Biochemist: A phenylalanine on the target's N-terminal helix is ringed by binder side chains. What holds that site together?

The target, a Pedobacter GLPGLI family protein: MKNISKYILRCLILSGILFSTIYNANAQQVEYFKSIFPEENGKLKSIGDRKIEYNRSIFPEENGKVKAIGNVKIEYYRSIFPEENGKVKSFDNIPIEYYRSIFEEENGKIKSIGGAQIEYNRSIFPEENGKIKSITGKTGSDLFPSAIEIYYFILQANEK

The starting 90-residue minibinder: SEEKQEKMGEIHADYMEKAMPLMMEILEVEENAESEEDEEAEKEVIQLTLEILKLQIQAAEKMMKVQGINPDLLPVFIIYALKKMGLLNQ

A model of the two together, with the target as the first chain:
Amino acid sequence: MKNISKYILRCLILSGILFSTIYNANAQQVEYFKSIFPEENGKLKSIGDRKIEYNRSIFPEENGKVKAIGNVKIEYYRSIFPEENGKVKSFDNIPIEYYRSIFEEENGKIKSIGGAQIEYNRSIFPEENGKIKSITGKTGSDLFPSAIEIYYFILQANEK
Amino acid sequence: SEEKQEKMGEIHADYMEKAMPLMMEILEVEENAESEEDEEAEKEVIQLTLEILKLQIQAAEKMMKVQGINPDLLPVFIIYALKKMGLLNQ
């Protein structure tokens, strides 16, 4: 019997759940807030049996951003440093750190996800410069595969 | 509607057309690796995985637009999927 790559398997499962959830959104009991508060009005209230909470805050770094999805809590940096300000600080109790560096190829990029450390290439070749050089996990390979999926989620969350 | 389902199918097929070669490259890199601890092979697999995930996000955004769902809500859908996979803290 041949083993399928753990990376490929996780990609297949993630896309399957993600696409099927979007495909069945109206049939999946997706609800939206109708609220006097602009931080949540018109935004997703629930998906399946999981309720979504939004921050209502005087601080713009978190106001209107997702506070929780069920029992998964999300926190955001409030910082004088633009490299991290308003970016995800933690989710599901997994801390996220960002580089503050004079080197543009890493500055403001994710430095760590929990115990997983991320390093970036500094290269005279533009096609390699700023690409991930390594992801190394403190607690071994189990966190490492999760870090890749989480890394991409953080990138998407910080761009929105 | 039947039109929406057809468009969703086209988006899914386009994703598979682009992602399948990358998955085949992962299999090839892993097959040719000197060992499970081959650092260069692992770096290449990570880069290929990141490209596949980028394609998934692009397809998901297109699917959300077809369904009339605000694409800015995509991070919420990703968290939901990660939780269902058991990749988030239990």
């Amino acid at each position: 019997m041949k083993n399928i790559s753990k990376y490929i398997l996780r990609c297949l499962i993630l896309s399957g759940i993600l696409f099927s959830t979007i495909y069945n959104a109206n049939a999946q009991q997706v609800e939206y807030f109708k609220s006097i508060f602009p931080e949540e009005n018109g935004k997703l209230k629930s998906i399946g049996d999981r309720k979504i909470e939004y921050n209502r805050s005087i601080f713009p770094e978190e106001n209107g951003k997702v506070k929780a999805i069920g029992n998964v809590k999300i926190e955001y940096y409030r910082s004088i440093f633009p490299e991290e300000n308003g970016k995800v600080k933690s989710f599901d109790n997994i801390p996220i750190e960002y580089y503050r560096s004079i080197f543009e190829e890493e500055n403001g990029k994710i430095k760590s996800i929990g115990g997983a450390q991320i390093e970036y290439n500094r290269s005279i070749f533009p096609e390699e410069n700023g690409k991930i050089k390594s992801i190394t996990g403190k607690t071994g390979s189990d966190l490492f595969p999760s870090a890749i999926e989480i890394y991409y989620f953080i990138l998407q969350a910080n761009e929105k | 509607s039947e039109e929406k389902q057809e468009k969703m199918g086209e988006i899914h097929a386009d994703y598979m057309e682009k992602a399948m070669p990358l998955m085949m490259e992962i299999l090839e890199v892993e097959e040719n690796a000197e060992s499970e601890e081959d650092e260069e092979a692992e770096k290449e697999v990570i880069q290929l995985t990141l490209e596949i995930l980028k394609l998934q996000i692009q397809a998901a955004e297109k699917m959300m637009k077809v369904q009339g769902i605000n694409p800015d809500l995509l991070p919420v859908f990703i968290i939901y999927a990660l939780k269902k996979m058991g990749l988030l803290n239990q």

Structural biologist: That is the target's F19. The binder's first two helices flank its helix, while the third also reaches the target's strands. Structures and binding changes here are all computed, reflecting how a prediction rates each interface, not measurements. Replacements are always in the binder, and the partners I name are the target's.

Biochemist: Take I46R, L50W and L74N. In helix 2, I46 touches F144 and I148, and L50 touches I132, I148 and Y151. L74, in helix 3, grazes L18 and Q156.

Structural biologist: Predicted affinity falls sharply, and no reliable pose emerges. Charge and bulk may both disrupt a close hydrophobic fit.

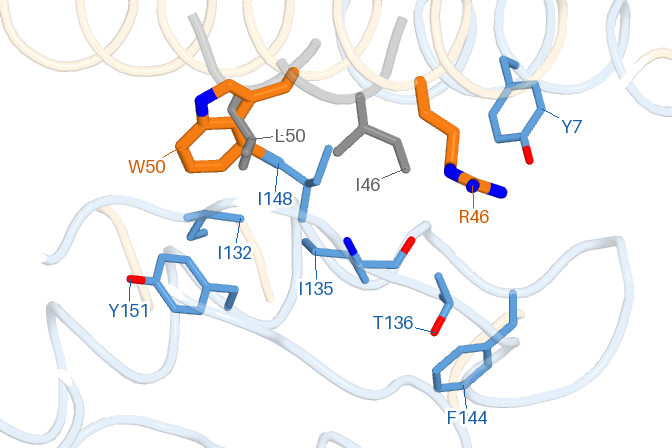
L50W and I46R near target I132, F144 and I148, with old side chains gray, new ones orange and target residues blue. Dashes in these pictures mark polar contacts in a single prediction; only those that persist from model to model count as bonds in the text.

Biochemist: What about I52M, L53V and K83N? The binder's I52 and L53 meet C11, and L53 also I148 and Y152. K83 lies against R50 and V72, hydrogen bonding to N71.

Structural biologist: Predicted binding is essentially unchanged. M52 only brushes C11, V53 keeps just Y152, and N83 hydrogen bonds to R50. Relieving charge repulsion may offset the lost packing.

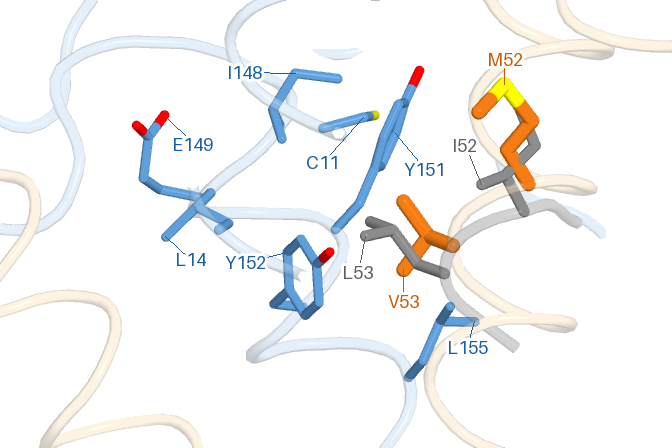
L53V and I52M near target C11, I148 and Y152.

Biochemist: And A60G, P75A, Y80R and N89S? A60 touches L18; P75 touches F153, A157 and K160; Y80 touches T21 and R50; N89's backbone bonds to D92.

Structural biologist: The modelled interface deteriorates badly, leaving no trustworthy pose. Arginine could repel R50 and glycine could loosen helix 2, but neither is isolated.

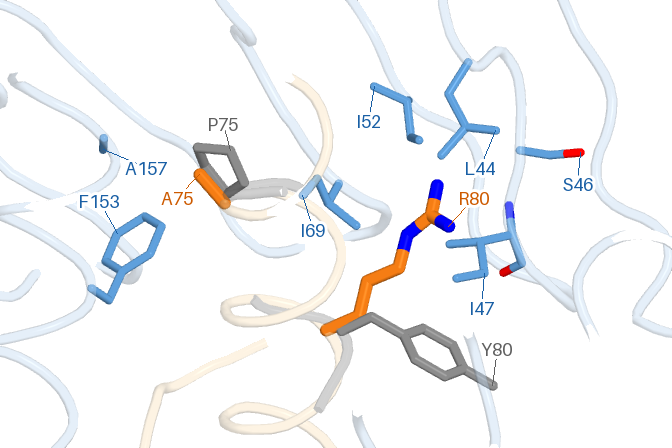
Y80R and P75A, laid onto the earlier pose, near target I47, F153 and A157.

Biochemist: K54M alone? This helix 2 lysine scarcely reaches Y152.

Structural biologist: Predicted affinity holds steady. Methionine rests on Y152, but binder M8 and A81 lose contacts, perhaps cancelling any gain.

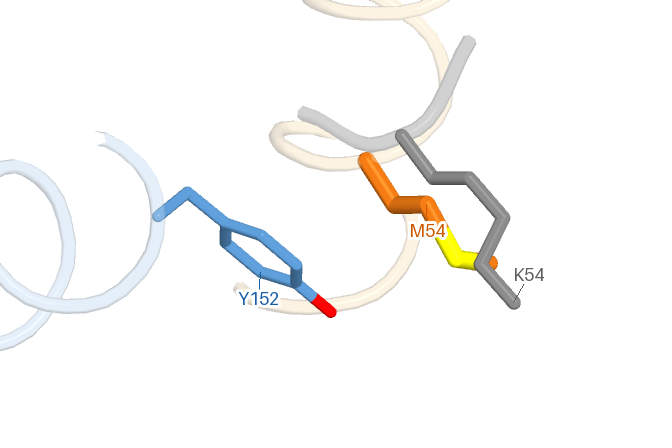
K54M beside target Y152.

Biochemist: Consider M23K, L53I, A81M and N89R. M23, in helix 1, covers I8 and L12, and A81 meets I17 and L18. L53 and N89 sit as before.

Structural biologist: This mutant is predicted to bind far more weakly. R89 forms a salt bridge with D92 and M81 keeps its partners, but I53 retains only Y152 and K23 nearly lets go. Lysine probably suits that nonpolar patch poorly.

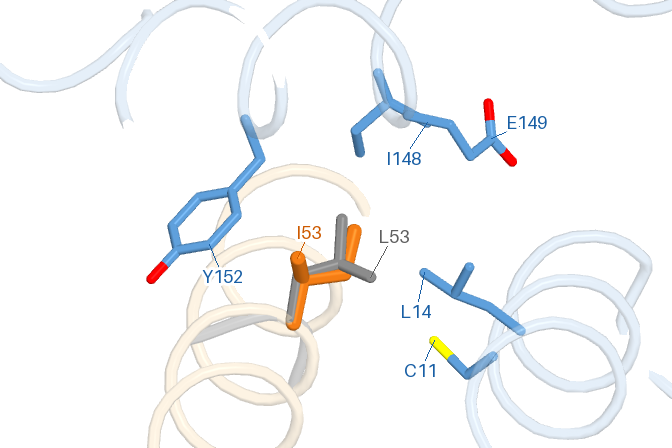
L53I near target C11, I148 and Y152.

Biochemist: Y80A removes the ring lying against T21 and R50. What follows?

Structural biologist: Predicted affinity rises, making this the incumbent. Alanine hardly touches R50, and contacts shift elsewhere, with binder L82 trading E149 for F91. A small side chain may let helix 3 settle better.

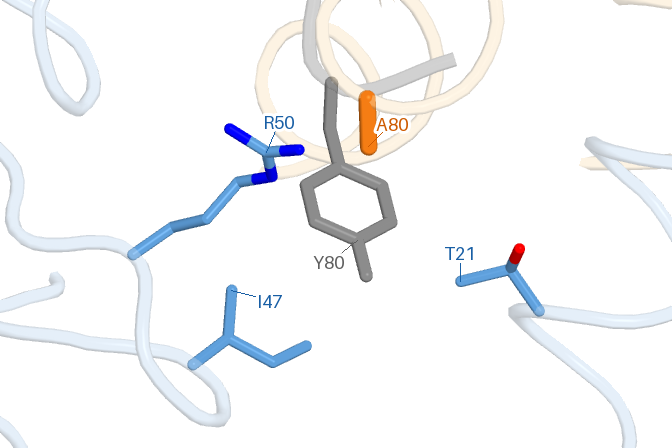
Y80A near target T21, I47 and R50.

Biochemist: Now V45F, M63Q, I79T and L88V. V45 touches Y7 and M63 touches F19. I79 sits among I69, V72, F91 and F153, and L88 against F91 and D92.

Structural biologist: The combination is computed to be strongly unfavorable. F45 adds I4 and F144, Q63 adds I22, T79 loses F153, and V88 keeps its partners. Binder Y15 leaves F19 and E30 loses its bond to S5, so added bulk may displace helix 1.

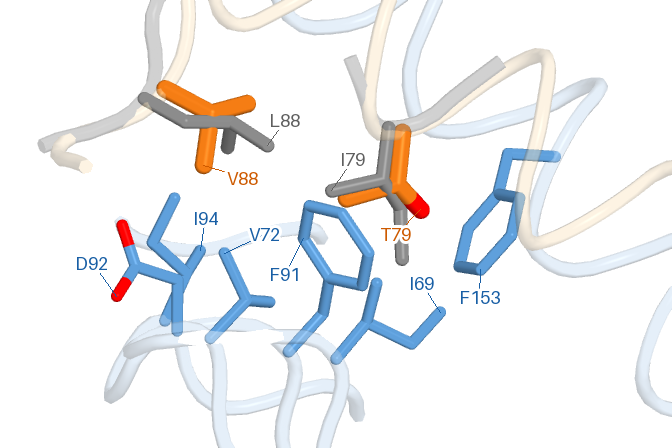
I79T and L88V near target I69, V72, F91 and D92.

Biochemist: How about Q56L, I57T and V76I? Q56 touches S15 and bonds to C11's backbone, I57 touches Y152, and V76 meets the target's I47, R50, I52 and I69.

Structural biologist: Predicted binding is improved, and all three enter the incumbent. L56 lies against L14, S15, L18 and F19, T57 hydrogen bonds to Y152, and I76 contacts the target's I52, V66 and I69. Leucine plausibly suits that greasy helix face better than glutamine, though the credit is shared.

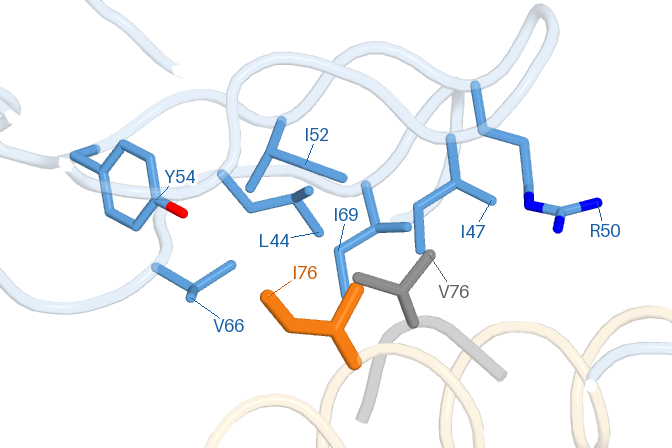
V76I near target I52, V66 and I69.

Biochemist: L53R? The leucine now contacts I148 and Y152.

Structural biologist: Predicted affinity falls. Arginine keeps Y152 and swaps I148 for L14. Since the valine mutant also loses I148 without a net cost, partly burying a charge is the likelier problem.

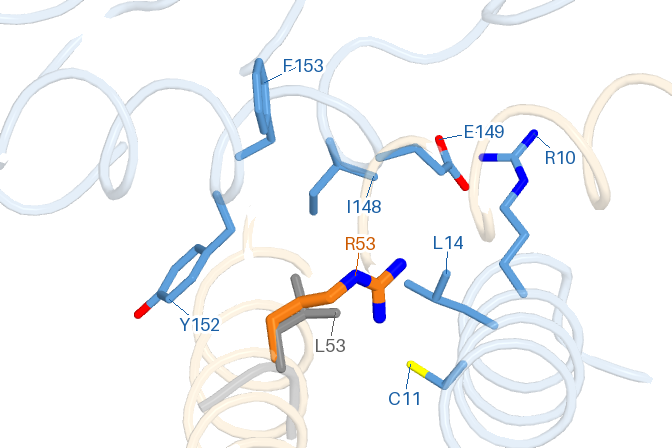
L53R near target L14, I148 and Y152.

Biochemist: And L56P, at the leucine covering L14, S15, L18 and F19?

Structural biologist: Predicted binding is greatly reduced. Proline retains only S15 and, lacking a backbone amide hydrogen, probably distorts helix 2 as well.

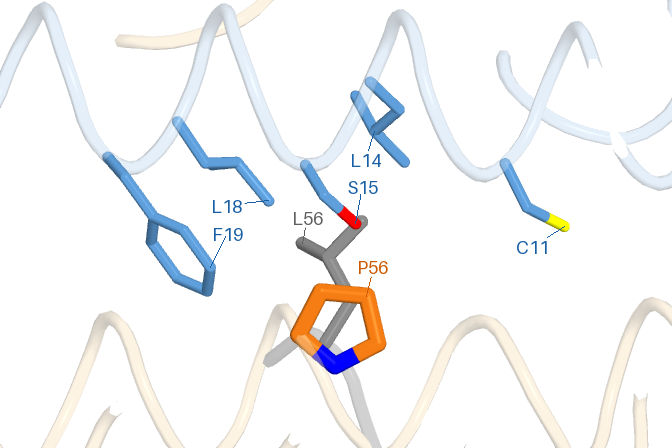
L56P near target L14, S15, L18 and F19.

Biochemist: Take M23P, L27F, L50M and P75L. M23 and L27 share I8, with M23 also on L12. L50 touches I148 and Y151, and P75 touches K160.

Structural biologist: The modelled interface deteriorates severely. M50 adds Y152, but P23 loses L12, F27 finds no stable partner, and L75 merely skims F153 and A157. Proline within helix 1 is one plausible cause.

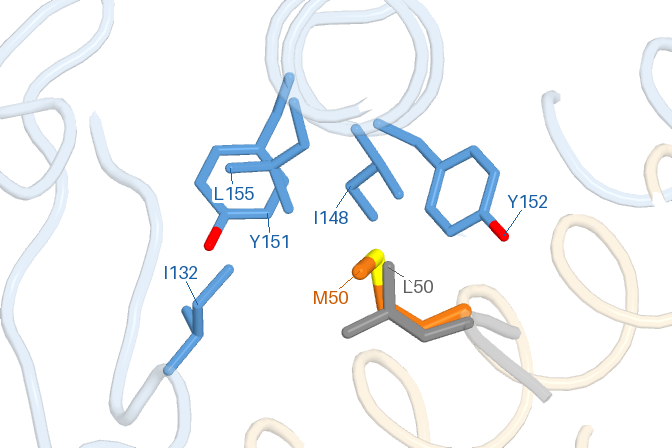
L50M near target I148, Y151 and Y152.

Biochemist: Suppose L56P comes with T57A and Q67L. L56 covers the same helix face, T57 bonds to Y152, and Q67 to the backbone of I22 and Y23.

Structural biologist: Predicted affinity drops steeply. P56 touches S15 and F19, while A57 and L67 touch Y152 and I22 without hydrogen bonding. The proline alone already causes a large drop, so this says little about the others.

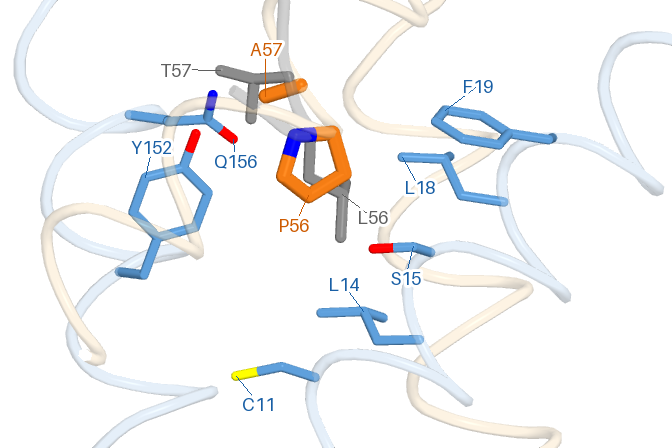
L56P and T57A near target S15, F19 and Y152.

Biochemist: What of I79G, K83Y, K84Q and L87V, in helix 3? I79 touches I69, V72 and F91. K83 meets V72 and pairs with D92, K84 touches I17, and L87 has no regular partner.

Structural biologist: This mutant is predicted to bind more tightly and becomes the incumbent. Y83 spreads across R50, V72, L143 and F144, Q84 keeps I17, and G79 and V87 make only glancing contact. Binder E61 gains a salt bridge with K160. Less bulk and positive charge near R50 may help, but no replacement is isolated.

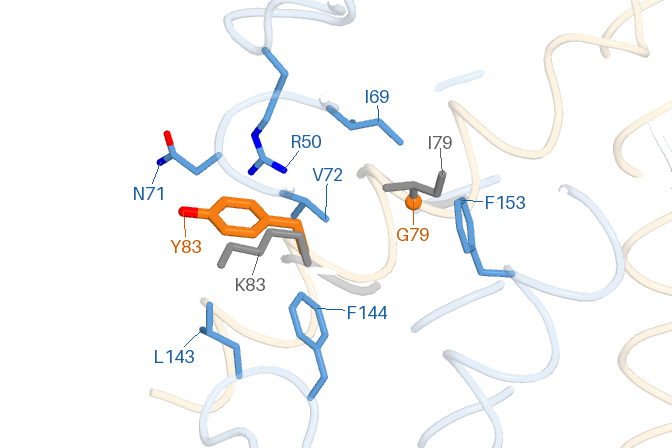
K83Y and I79G near target R50, V72, L143 and F144.

Biochemist: Then G9M, E30N and Y83E? G9 grazes Y23, E30 bonds to S5, and Y83 has the partners you just named.

Structural biologist: Predicted binding stays about level. M9 has no lasting contact, and N30 touches I4. E83 forms a salt bridge with R50 and bonds to N71's backbone, which may compensate for the lost ring.

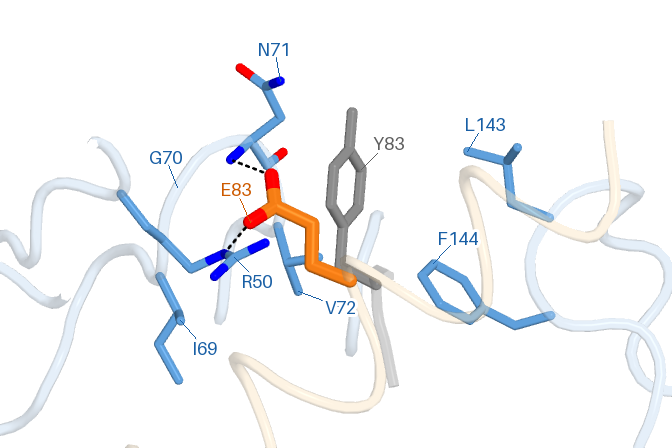
Y83E near target R50, N71 and V72.

Biochemist: K43P? That lysine, early in helix 2, touches N121 and K133 and pairs with E128.

Structural biologist: Predicted affinity barely moves, though proline keeps only a faint contact with K133. The salt bridge seems dispensable, and proline is often tolerated near a helix's start.

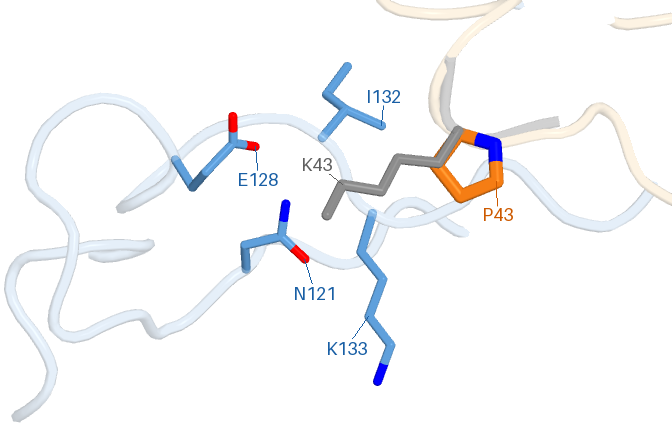
K43P near target N121, E128 and K133.

Biochemist: And F77G? The helix 3 ring sits among T21, I22, L44 and I47.

Structural biologist: It is computed to be highly unfavorable. Glycine only skims the target's I69, and binder Q47 and T57 lose hydrogen bonds. The ring probably ties the target's N-terminal helix to its neighboring hydrophobic surface.

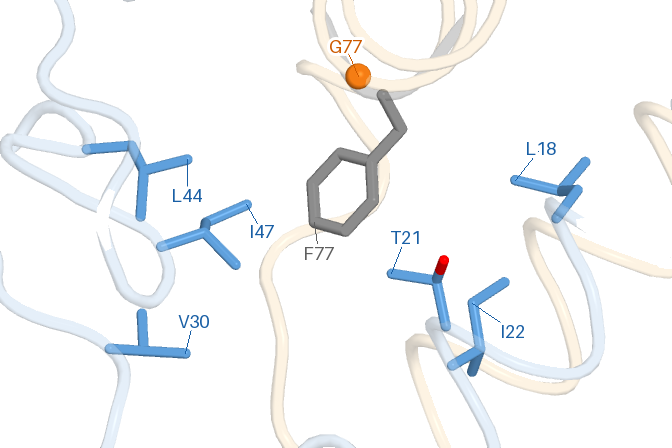
F77G near target T21, I22, L44 and I47.

Biochemist: Which design comes out best, and what does this target want?

Structural biologist: The incumbent, carrying Q56L, I57T, V76I, I79G, Y80A, K83Y, K84Q and L87V, is predicted to bind far more tightly than the start, with a confidently modelled interface.

Its sequence: SEEKQEKMGEIHADYMEKAMPLMMEILEVEENAESEEDEEAEKEVIQLTLEILKLLTQAAEKMMKVQGINPDLLPIFIGAALYQMGVLNQ

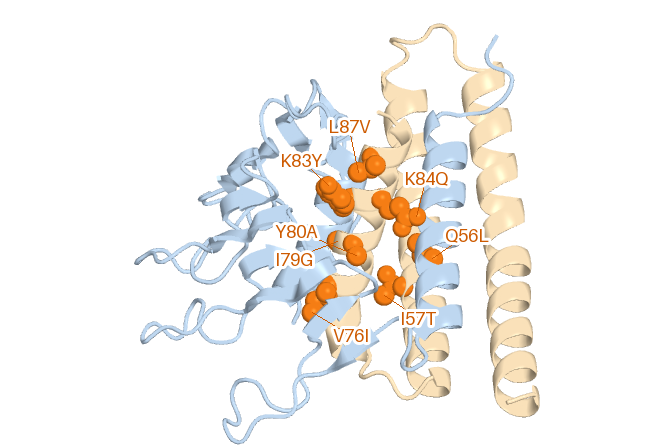
The final complex, with the target pale blue, the binder pale orange and changed side chains as orange spheres.

Structural biologist: The predictions favor hydrophobic coverage of the target's N-terminal helix. Single replacements support leucine at binder position 56, a large ring at 77, a nonpolar residue at 53 and a small one at 80. Evidence from combinations is weaker, but favors keeping binder M23, I46 and L50 hydrophobic, with T57 bonding to the target's Y152 and I76 against its strands. Binder positions 43 and 54 look permissive, and 83 accommodates tyrosine or glutamate beside the target's R50. The predictions argue against proline in mid-helix, positive charge in the hydrophobic contacts, and removing the ring of F77.